Scientist: The target is a bacterial protein of the DinB family. Its sequence is: MSPKKSAKKNAARKKPAAKRSASKAPDDARTFLRHSVATLAYRCGKATRGAPPEFAEFKAGPTTRTPIQILAHIGDLLDWALSQAEGKERWRNATPLPWEDEVKRFHAALKRFDTYLASKKTLHKPAERMFQGAIADSLTHTGQITMLRRLAGSHVRGENYSRADIRMGRVGADQSPPPERSEFD

The starting design is an 88-residue helical minibinder: GLTTAERFARHVRLAERESPELSAILDRLENARNRKEASEIAFELYAAAMEKNPDLARLAAVYGVDVEQSPEGLAELKRILREARAQN

Computed backbone of the complex, before any changes:
Amino acid sequence: MSPKKSAKKNAARKKPAAKRSASKAPDDARTFLRHSVATLAYRCGKATRGAPPEFAEFKAGPTTRTPIQILAHIGDLLDWALSQAEGKERWRNATPLPWEDEVKRFHAALKRFDTYLASKKTLHKPAERMFQGAIADSLTHTGQITMLRRLAGSHVRGENYSRADIRMGRVGADQSPPPERSEFD
Amino acid sequence: GLTTAERFARHVRLAERESPELSAILDRLENARNRKEASEIAFELYAAAMEKNPDLARLAAVYGVDVEQSPEGLAELKRILREARAQN
Repeated sequence: MSPKKSAKKNAARKKPAAKRSASKAPDDARTFLRHSVATLAYRCGKATRGAPPEFAEFKAGPTTRTPIQILAHIGDLLDWALSQAEGKERWRNATPLPWEDEVKRFHAALKRFDTYLASKKTLHKPAERMFQGAIADSLTHTGQITMLRRLAGSHVRGENYSRADIRMGRVGADQSPPPERSEFD
Repeated sequence: GLTTAERFARHVRLAERESPELSAILDRLENARNRKEASEIAFELYAAAMEKNPDLARLAAVYGVDVEQSPEGLAELKRILREARAQN
């Protein structure tokens, strides 16, 4: 079929003027970023779940950060990511809250970012760069928390996350349990 | 140390003295009609406080999650706001 501007636009194949049209729709990158936010919710949610009260201040060594310092930093990274998306980039440190409150704050920061990504609002920074920075940093820090859980004696089992029931838009603490036979020590 | 509620009350009082914008949002939050509205306003407070009072912003995030989780969370949030604002 010859898609004339009868569909909407002139056929692109005919001696078209050189035009700086958008490439393939960027919603793929935005959708991928949004799914990575859900992945972080699942993985960091698992890393924090069930931590005993004393875990927050566990010191693995003289130069390591404590789990509460790492978790609060993740929350700050997520607030920073949203500020990048909004075109009002701003890094802000806040006083760390108690562990359980920082877990709630983590999920709230994800919810704000997910809501923005789900909307029609402009991304003022490329989705890839927000993954590269804030999300990838947060995943690295999630791995640090899971290692600290093992060192502190309250380990989190490894998981084949490729099988996890991760749902775009589900960024709260209530996540599906790991599928059968997907966890290991 | 201060409990989370005591920290929130302190930052509520500071924000009301220093920011007409945050005071207006806190008033709407106290008068929210249900959990959905309270959560939405708490997240609005989160966004509005981030630049000038990030401690208040992070506490608004905590209470935004709490009110989503239970009717008890909403009642507690309103109690804290009422008491903190009465002391101003």

What is the site like?

Colleague: It is a largely charged helical surface, including the target's Asp79, Asp101, Lys104, Arg105, Ala108, Lys111 and Arg112, beside a loop containing its Arg90, Ala94 and Leu97. The binder meets it mainly with helices 3 and 4. All the structures and binding changes here are computed, not measured. Each step starts from the best design so far, the template.

Scientist: Would the Arg58Leu variant be predicted to bind less well than the starting design?

Colleague: Yes, much weaker binding is predicted. The binder's Arg58, on helix 4, hydrogen-bonds to the backbone of the target's Ala94 and lies against that residue and target Arg105. Leucine keeps only the Arg105 contact, and the binder's Ala61 loses its own contact with that arginine. The grip on the loop apparently outweighs any repulsion between the arginines.

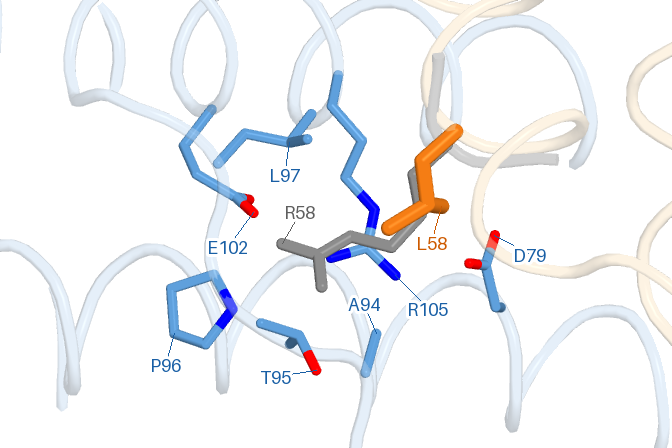
Arg58Leu, with the old side chain gray, the new one orange, and target residues including Ala94 and Arg105 blue. Dashes in these pictures mark polar contacts in a single prediction; the description keeps to bonds found in a majority of the models.

Scientist: Is Met50Phe+Arg58Lys+Ala61Glu something I'd regret ordering?

Colleague: Probably; predicted binding gets far worse. In the template, Met50 on helix 3 rests against the target's Asp79, while Arg58 and Ala61 meet the target's Arg105. The variant cannot be placed reliably, and no single substitution can be blamed.

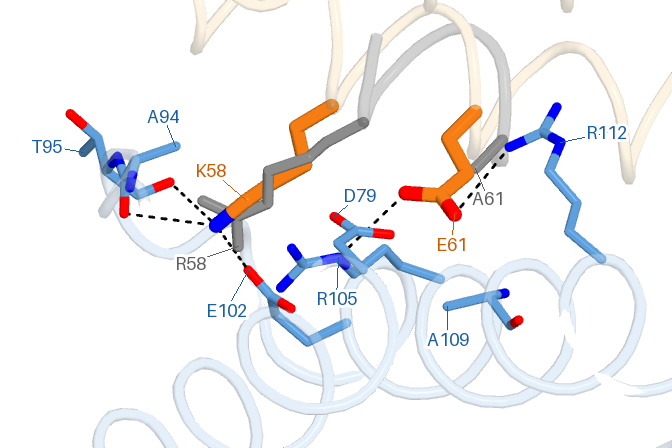
Arg58Lys+Ala61Glu, with target residues including Asp79, Ala94 and Arg105.

Scientist: Might Ala47Asp be expected to bind more poorly?

Colleague: No; binding is expected to be similar. Ala47, on helix 3, only grazes the target's Arg112, whereas aspartate forms a salt bridge with it. But the binder's Phe43 loses contact with target Lys111 and Arg112, so gains and losses may cancel. The template stays.

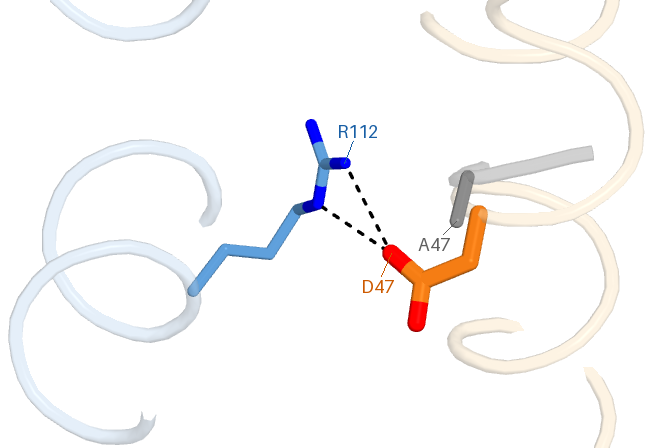
Ala47Asp beside the target's Arg112.

Scientist: Is weaker binding predicted for Ala47Glu+Glu51Gln+Asp55Gln?

Colleague: No, comparable binding is predicted, and these are not kept. Glu47 pairs with the target's Arg112 but sits near its like-charged Glu86. Gln51, on helix 3, trades a salt bridge with target Arg90 for a hydrogen bond. Gln55, on helix 4, preserves the hydrogen bond to the backbone of target Thr95.

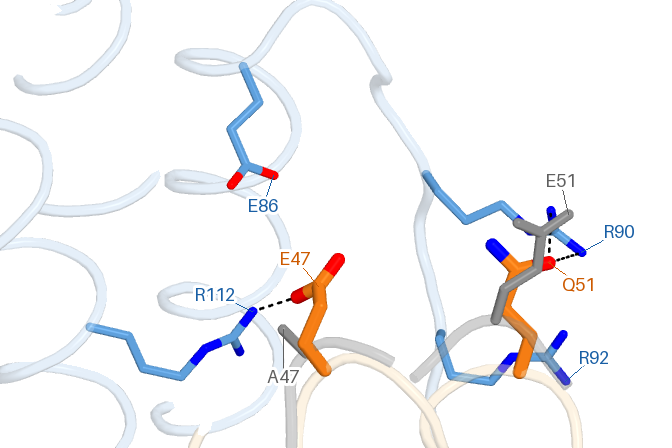
Ala47Glu+Glu51Gln, with the target's Glu86, Arg90, Arg92 and Arg112.

Scientist: Would I regret ordering Asp55Glu?

Colleague: Not really; predicted binding is about the same, so the template stands. The longer side chain loses the hydrogen bond to the target's Thr95, and the binder's Leu59 slips off target Leu97. The contacts don't explain why this costs so little.

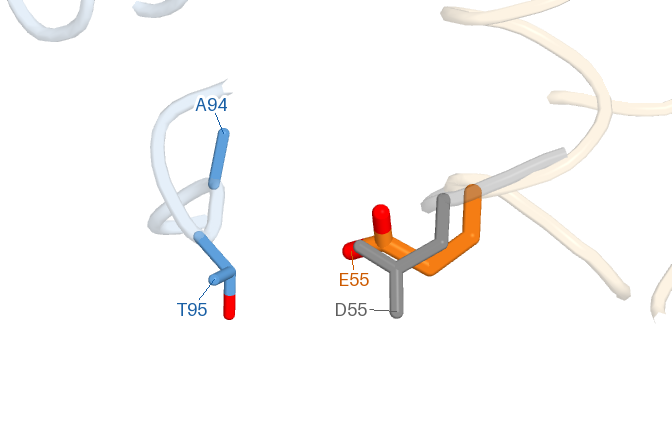
Asp55Glu, with the target's Ala94 and Thr95.

Scientist: Might Val62Arg be expected to bind more poorly?

Colleague: Yes, far poorer binding is expected. Val62, on helix 4, sits against the target's Asp101. Arginine might seem a natural partner for that acid, yet no dependable bound arrangement emerges. It may be too long, or be repelled by the target's nearby Lys104.

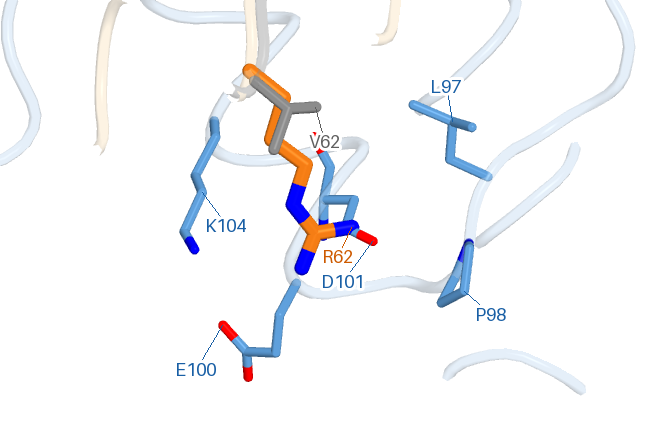
Val62Arg laid onto the template's pose, near target Asp101 and Lys104.

Scientist: Would Glu68Tyr be predicted to bind less well than the template?

Colleague: Yes, weaker binding is predicted. Glu68, on helix 4, forms a salt bridge with the target's Lys111. Tyrosine gives up the negative charge and finds no lasting contact in return.

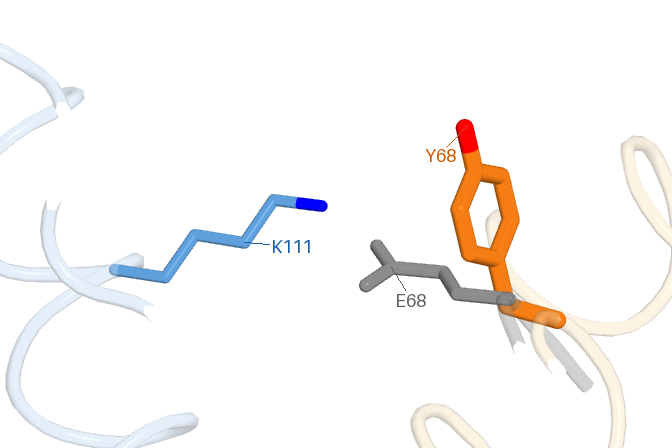
Glu68Tyr, with the target's Lys111.

Scientist: Is Ala61Leu an order I'd regret?

Colleague: Probably; modelled binding gets worse. Ala61, on helix 4, touches the target's Arg105, while leucine reaches its Ala108, Ala109 and Arg112 instead. The binder's Phe43 and Tyr46 both come off Ala108, so leucine seems to crowd these helix 3 aromatics.

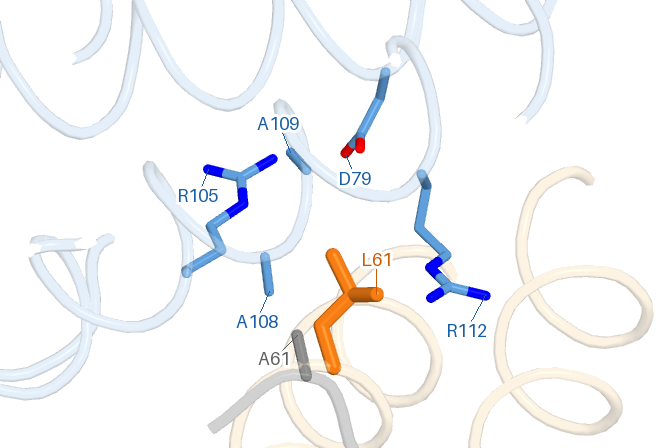
Ala61Leu, with the target's Arg105, Ala108, Ala109 and Arg112.

Scientist: Might Glu68Asp be expected to weaken binding?

Colleague: No; similar binding is expected, and Glu68 stays. The shorter aspartate loses the salt bridge to the target's Lys111, so that bridge looks dispensable. Given the tyrosine result, a negative charge near this basic patch may be what counts.

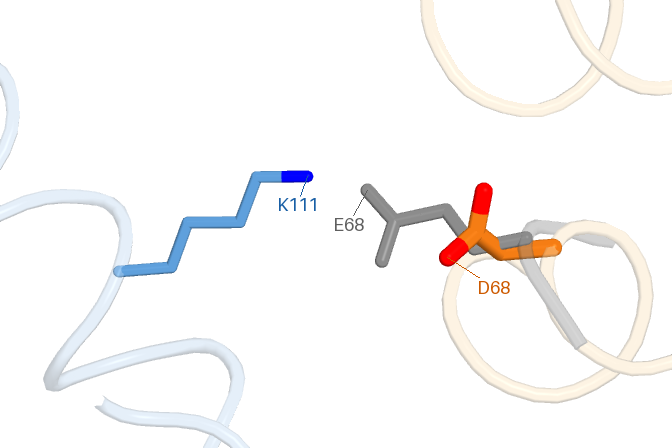
Glu68Asp, with the target's Lys111.

Scientist: Would one anticipate a drop in predicted binding with Ala47Met?

Colleague: Yes, a large drop is predicted. Methionine lies against the target's Arg112, which alanine hardly reaches. However, the binder's Phe43, Tyr46 and Ala61 lose their packing against target Ala108, Asp79 and Arg105, respectively. A long nonpolar side chain here appears to unsettle its neighbours.

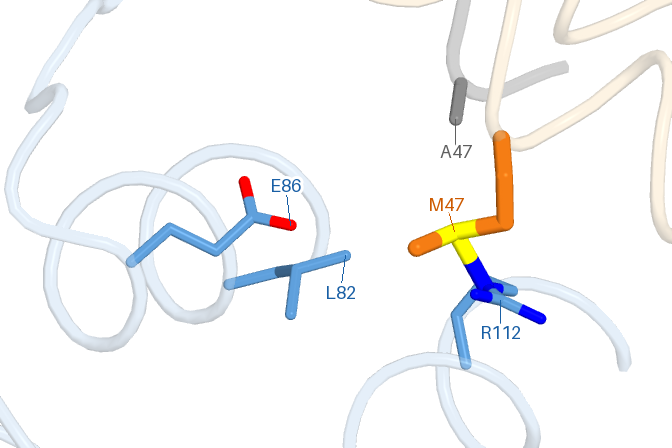
Ala47Met, with the target's Leu82, Glu86 and Arg112.

Scientist: Is Ala61Phe something I'd regret ordering?

Colleague: Probably; predicted binding falls sharply. The ring keeps alanine's contact with target Arg105 and spreads over target Ala108, Ala109 and Arg112, while the binder's Phe43 loses its hold on the target. As with leucine, added bulk seems to compete for occupied surface.

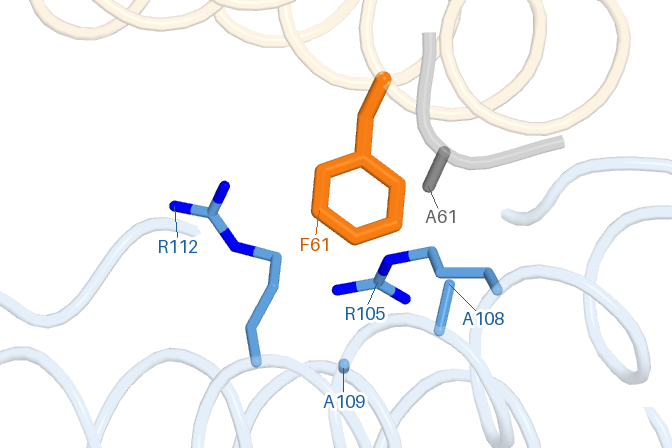
Ala61Phe, with the target's Arg105, Ala108, Ala109 and Arg112.

Scientist: Might Ala47Ser be expected to bind more poorly?

Colleague: No; it is expected to bind better, and it becomes the template. Serine hydrogen-bonds to the target's Arg112, although the binder's Phe43 loses contact with that arginine. A hydroxyl plausibly suits this spot by offering a polar partner with little added bulk.

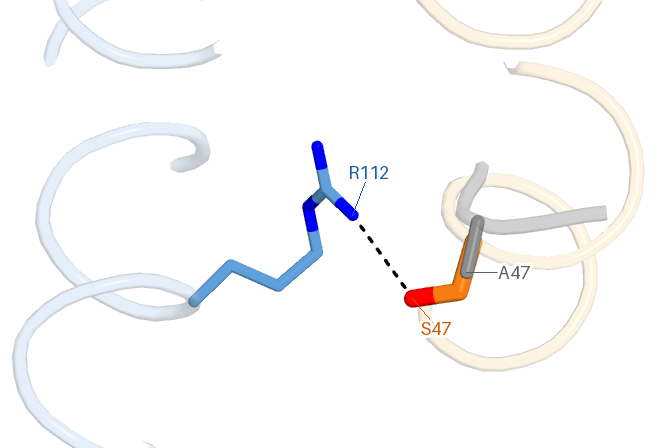
Ala47Ser beside the target's Arg112.

Scientist: Would Asp66Ala be predicted to bind less well than that template?

Colleague: No; better binding is predicted, and it is carried forward. Alanine, on helix 4, still touches the target's Lys104 but gives up aspartate's salt bridge. The binder's Glu51 also loses its bridges to target Arg90 and Arg92. The contacts don't explain the gain, though alanine's preference for helices might contribute.

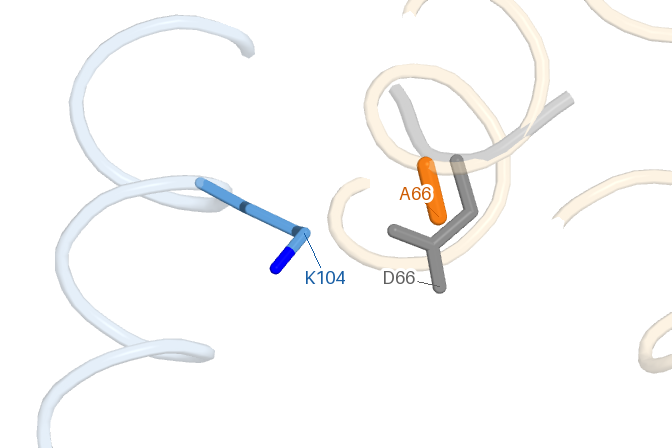
Asp66Ala beside the target's Lys104.

Scientist: Would I regret ordering Thr4Val+Ser47Asp+Pro54Gly?

Colleague: Probably; computed binding is far worse, with no trustworthy placement. Valine lacks the hydroxyl through which Thr4, on helix 1, can hydrogen-bond to target Asp101. Ser47 only skims target Arg112 in this template, and Pro54, on helix 4, leans on target Arg92. This step cannot separate their effects.

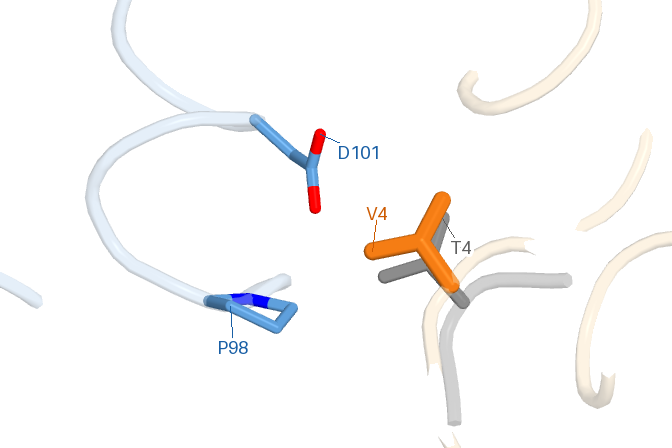
Thr4Val, with the target's Pro98 and Asp101.

Scientist: Might Glu40Arg be expected to bind more poorly?

Colleague: Yes, much poorer binding is expected, and the bound arrangement becomes uncertain. Glu40, on helix 3, has no persistent target contact, so contacts offer no explanation. Reversing its charge may be unfavorable near such a basic site.

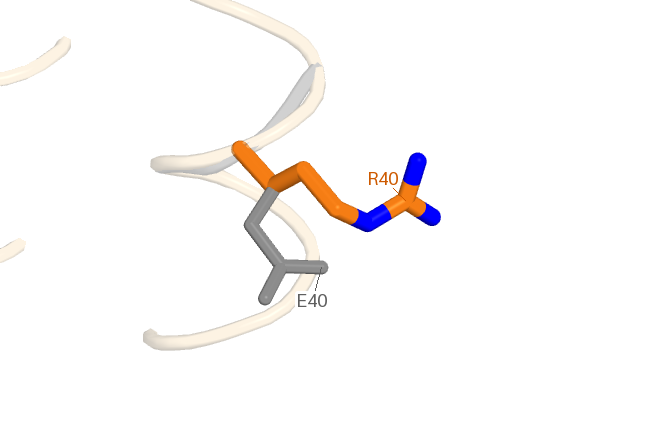
Glu40Arg laid onto the template's pose, with no target residue close enough to draw.

Scientist: Is weaker binding predicted for Tyr46Lys+Leu59Trp+Val65Tyr?

Colleague: Yes, far weaker binding is predicted, without a credible bound structure. Tyr46 hydrogen-bonds to the target's Asp79 and covers its Ala108, Ala109 and Arg112. On helix 4, Leu59 meets target Leu97, and Val65 meets target Lys104 and Ala108. The lost ring, added charge or extra bulk could each be responsible.

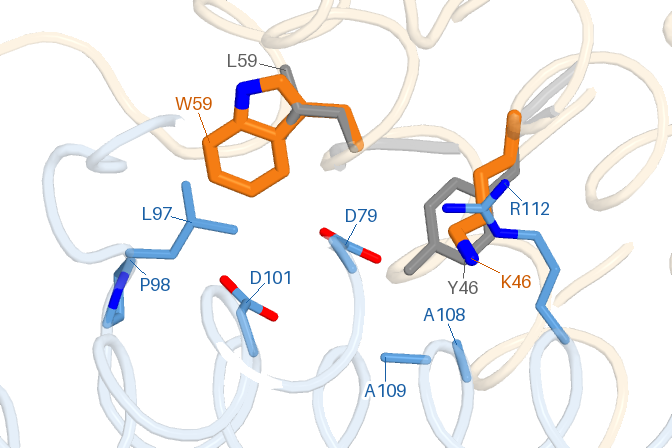
Tyr46Lys+Leu59Trp laid onto the template's pose, near target Asp79, Leu97 and Arg112.

Scientist: Is Glu30Gln+Leu59Ile+Ala61Gly something I'd regret ordering?

Colleague: No, it improves predicted binding and becomes the template. Position 30, on helix 2, has no stable target contact either way. Ile59 keeps the contact with target Leu97, and Gly61 just brushes target Ala108. Elsewhere, the binder's Arg7 hydrogen-bonds to the backbone of target Pro96, while its Phe43 and Glu51 regain target Arg112 and Arg90. No substitution can be credited alone.

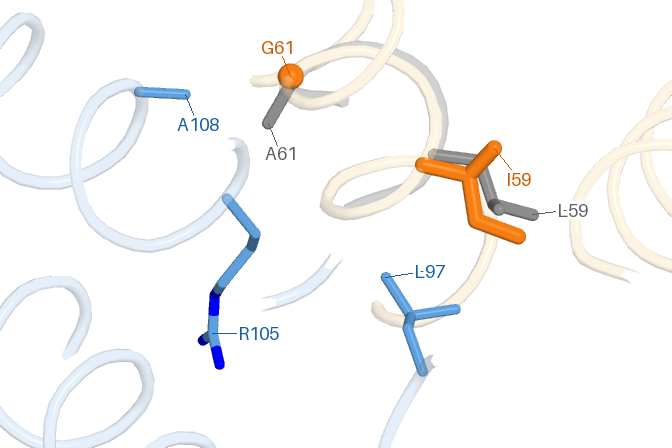
Leu59Ile+Ala61Gly, with the target's Leu97, Arg105 and Ala108.

Scientist: Might Thr4Phe be expected to bind more poorly?

Colleague: Yes, far poorer binding is expected, with no reliable fit. Phenylalanine cannot replace threonine's hydrogen bond to the target's Asp101, and its ring may be too large.

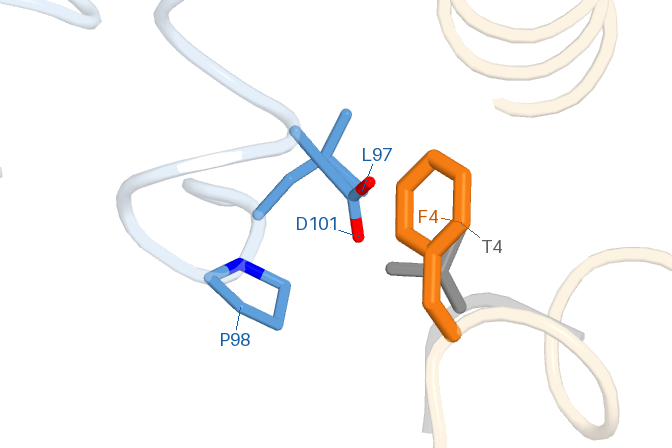
Thr4Phe laid onto the template's pose, near target Leu97, Pro98 and Asp101.

Scientist: Which design is best overall?

Colleague: Glu30Gln+Ala47Ser+Leu59Ile+Ala61Gly+Asp66Ala, which has a confidently modelled interface and is predicted to bind far better than the start: GLTTAERFARHVRLAERESPELSAILDRLQNARNRKEASEIAFELYSAAMEKNPDLARIAGVYGVAVEQSPEGLAELKRILREARAQN

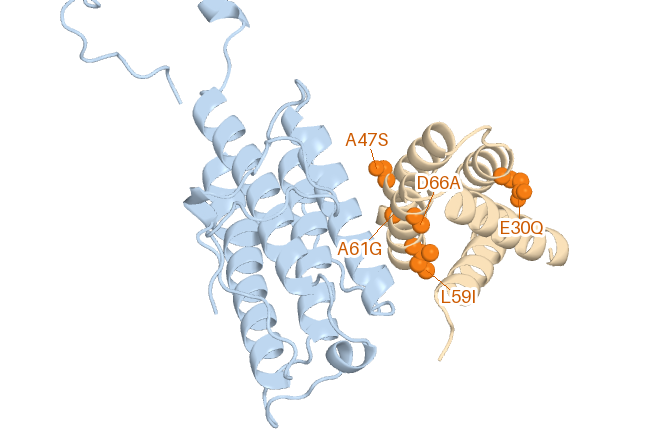
The final complex, with the target pale blue, the binder pale orange and the changed side chains as orange spheres.

Scientist: So what does this target want from a binder?

Colleague: The predictions favor aromatics at binder positions 43 and 46, covering the target's Ala108 and Arg112, and arginine at 58, which in the final model holds the target's loop and forms salt bridges with its Asp76 and Asp79. They favor keeping the binder's Thr4 against target Asp101, with modest nonpolar side chains at binder positions 59, 62 and 65, serine at 47, alanine at 66, something tiny at 61 and an acid at 68. They argue against bulk at 4 or 61, methionine at 47 and arginine at 40 or 62. Extra contacts seem to be worth little when they displace the aromatics.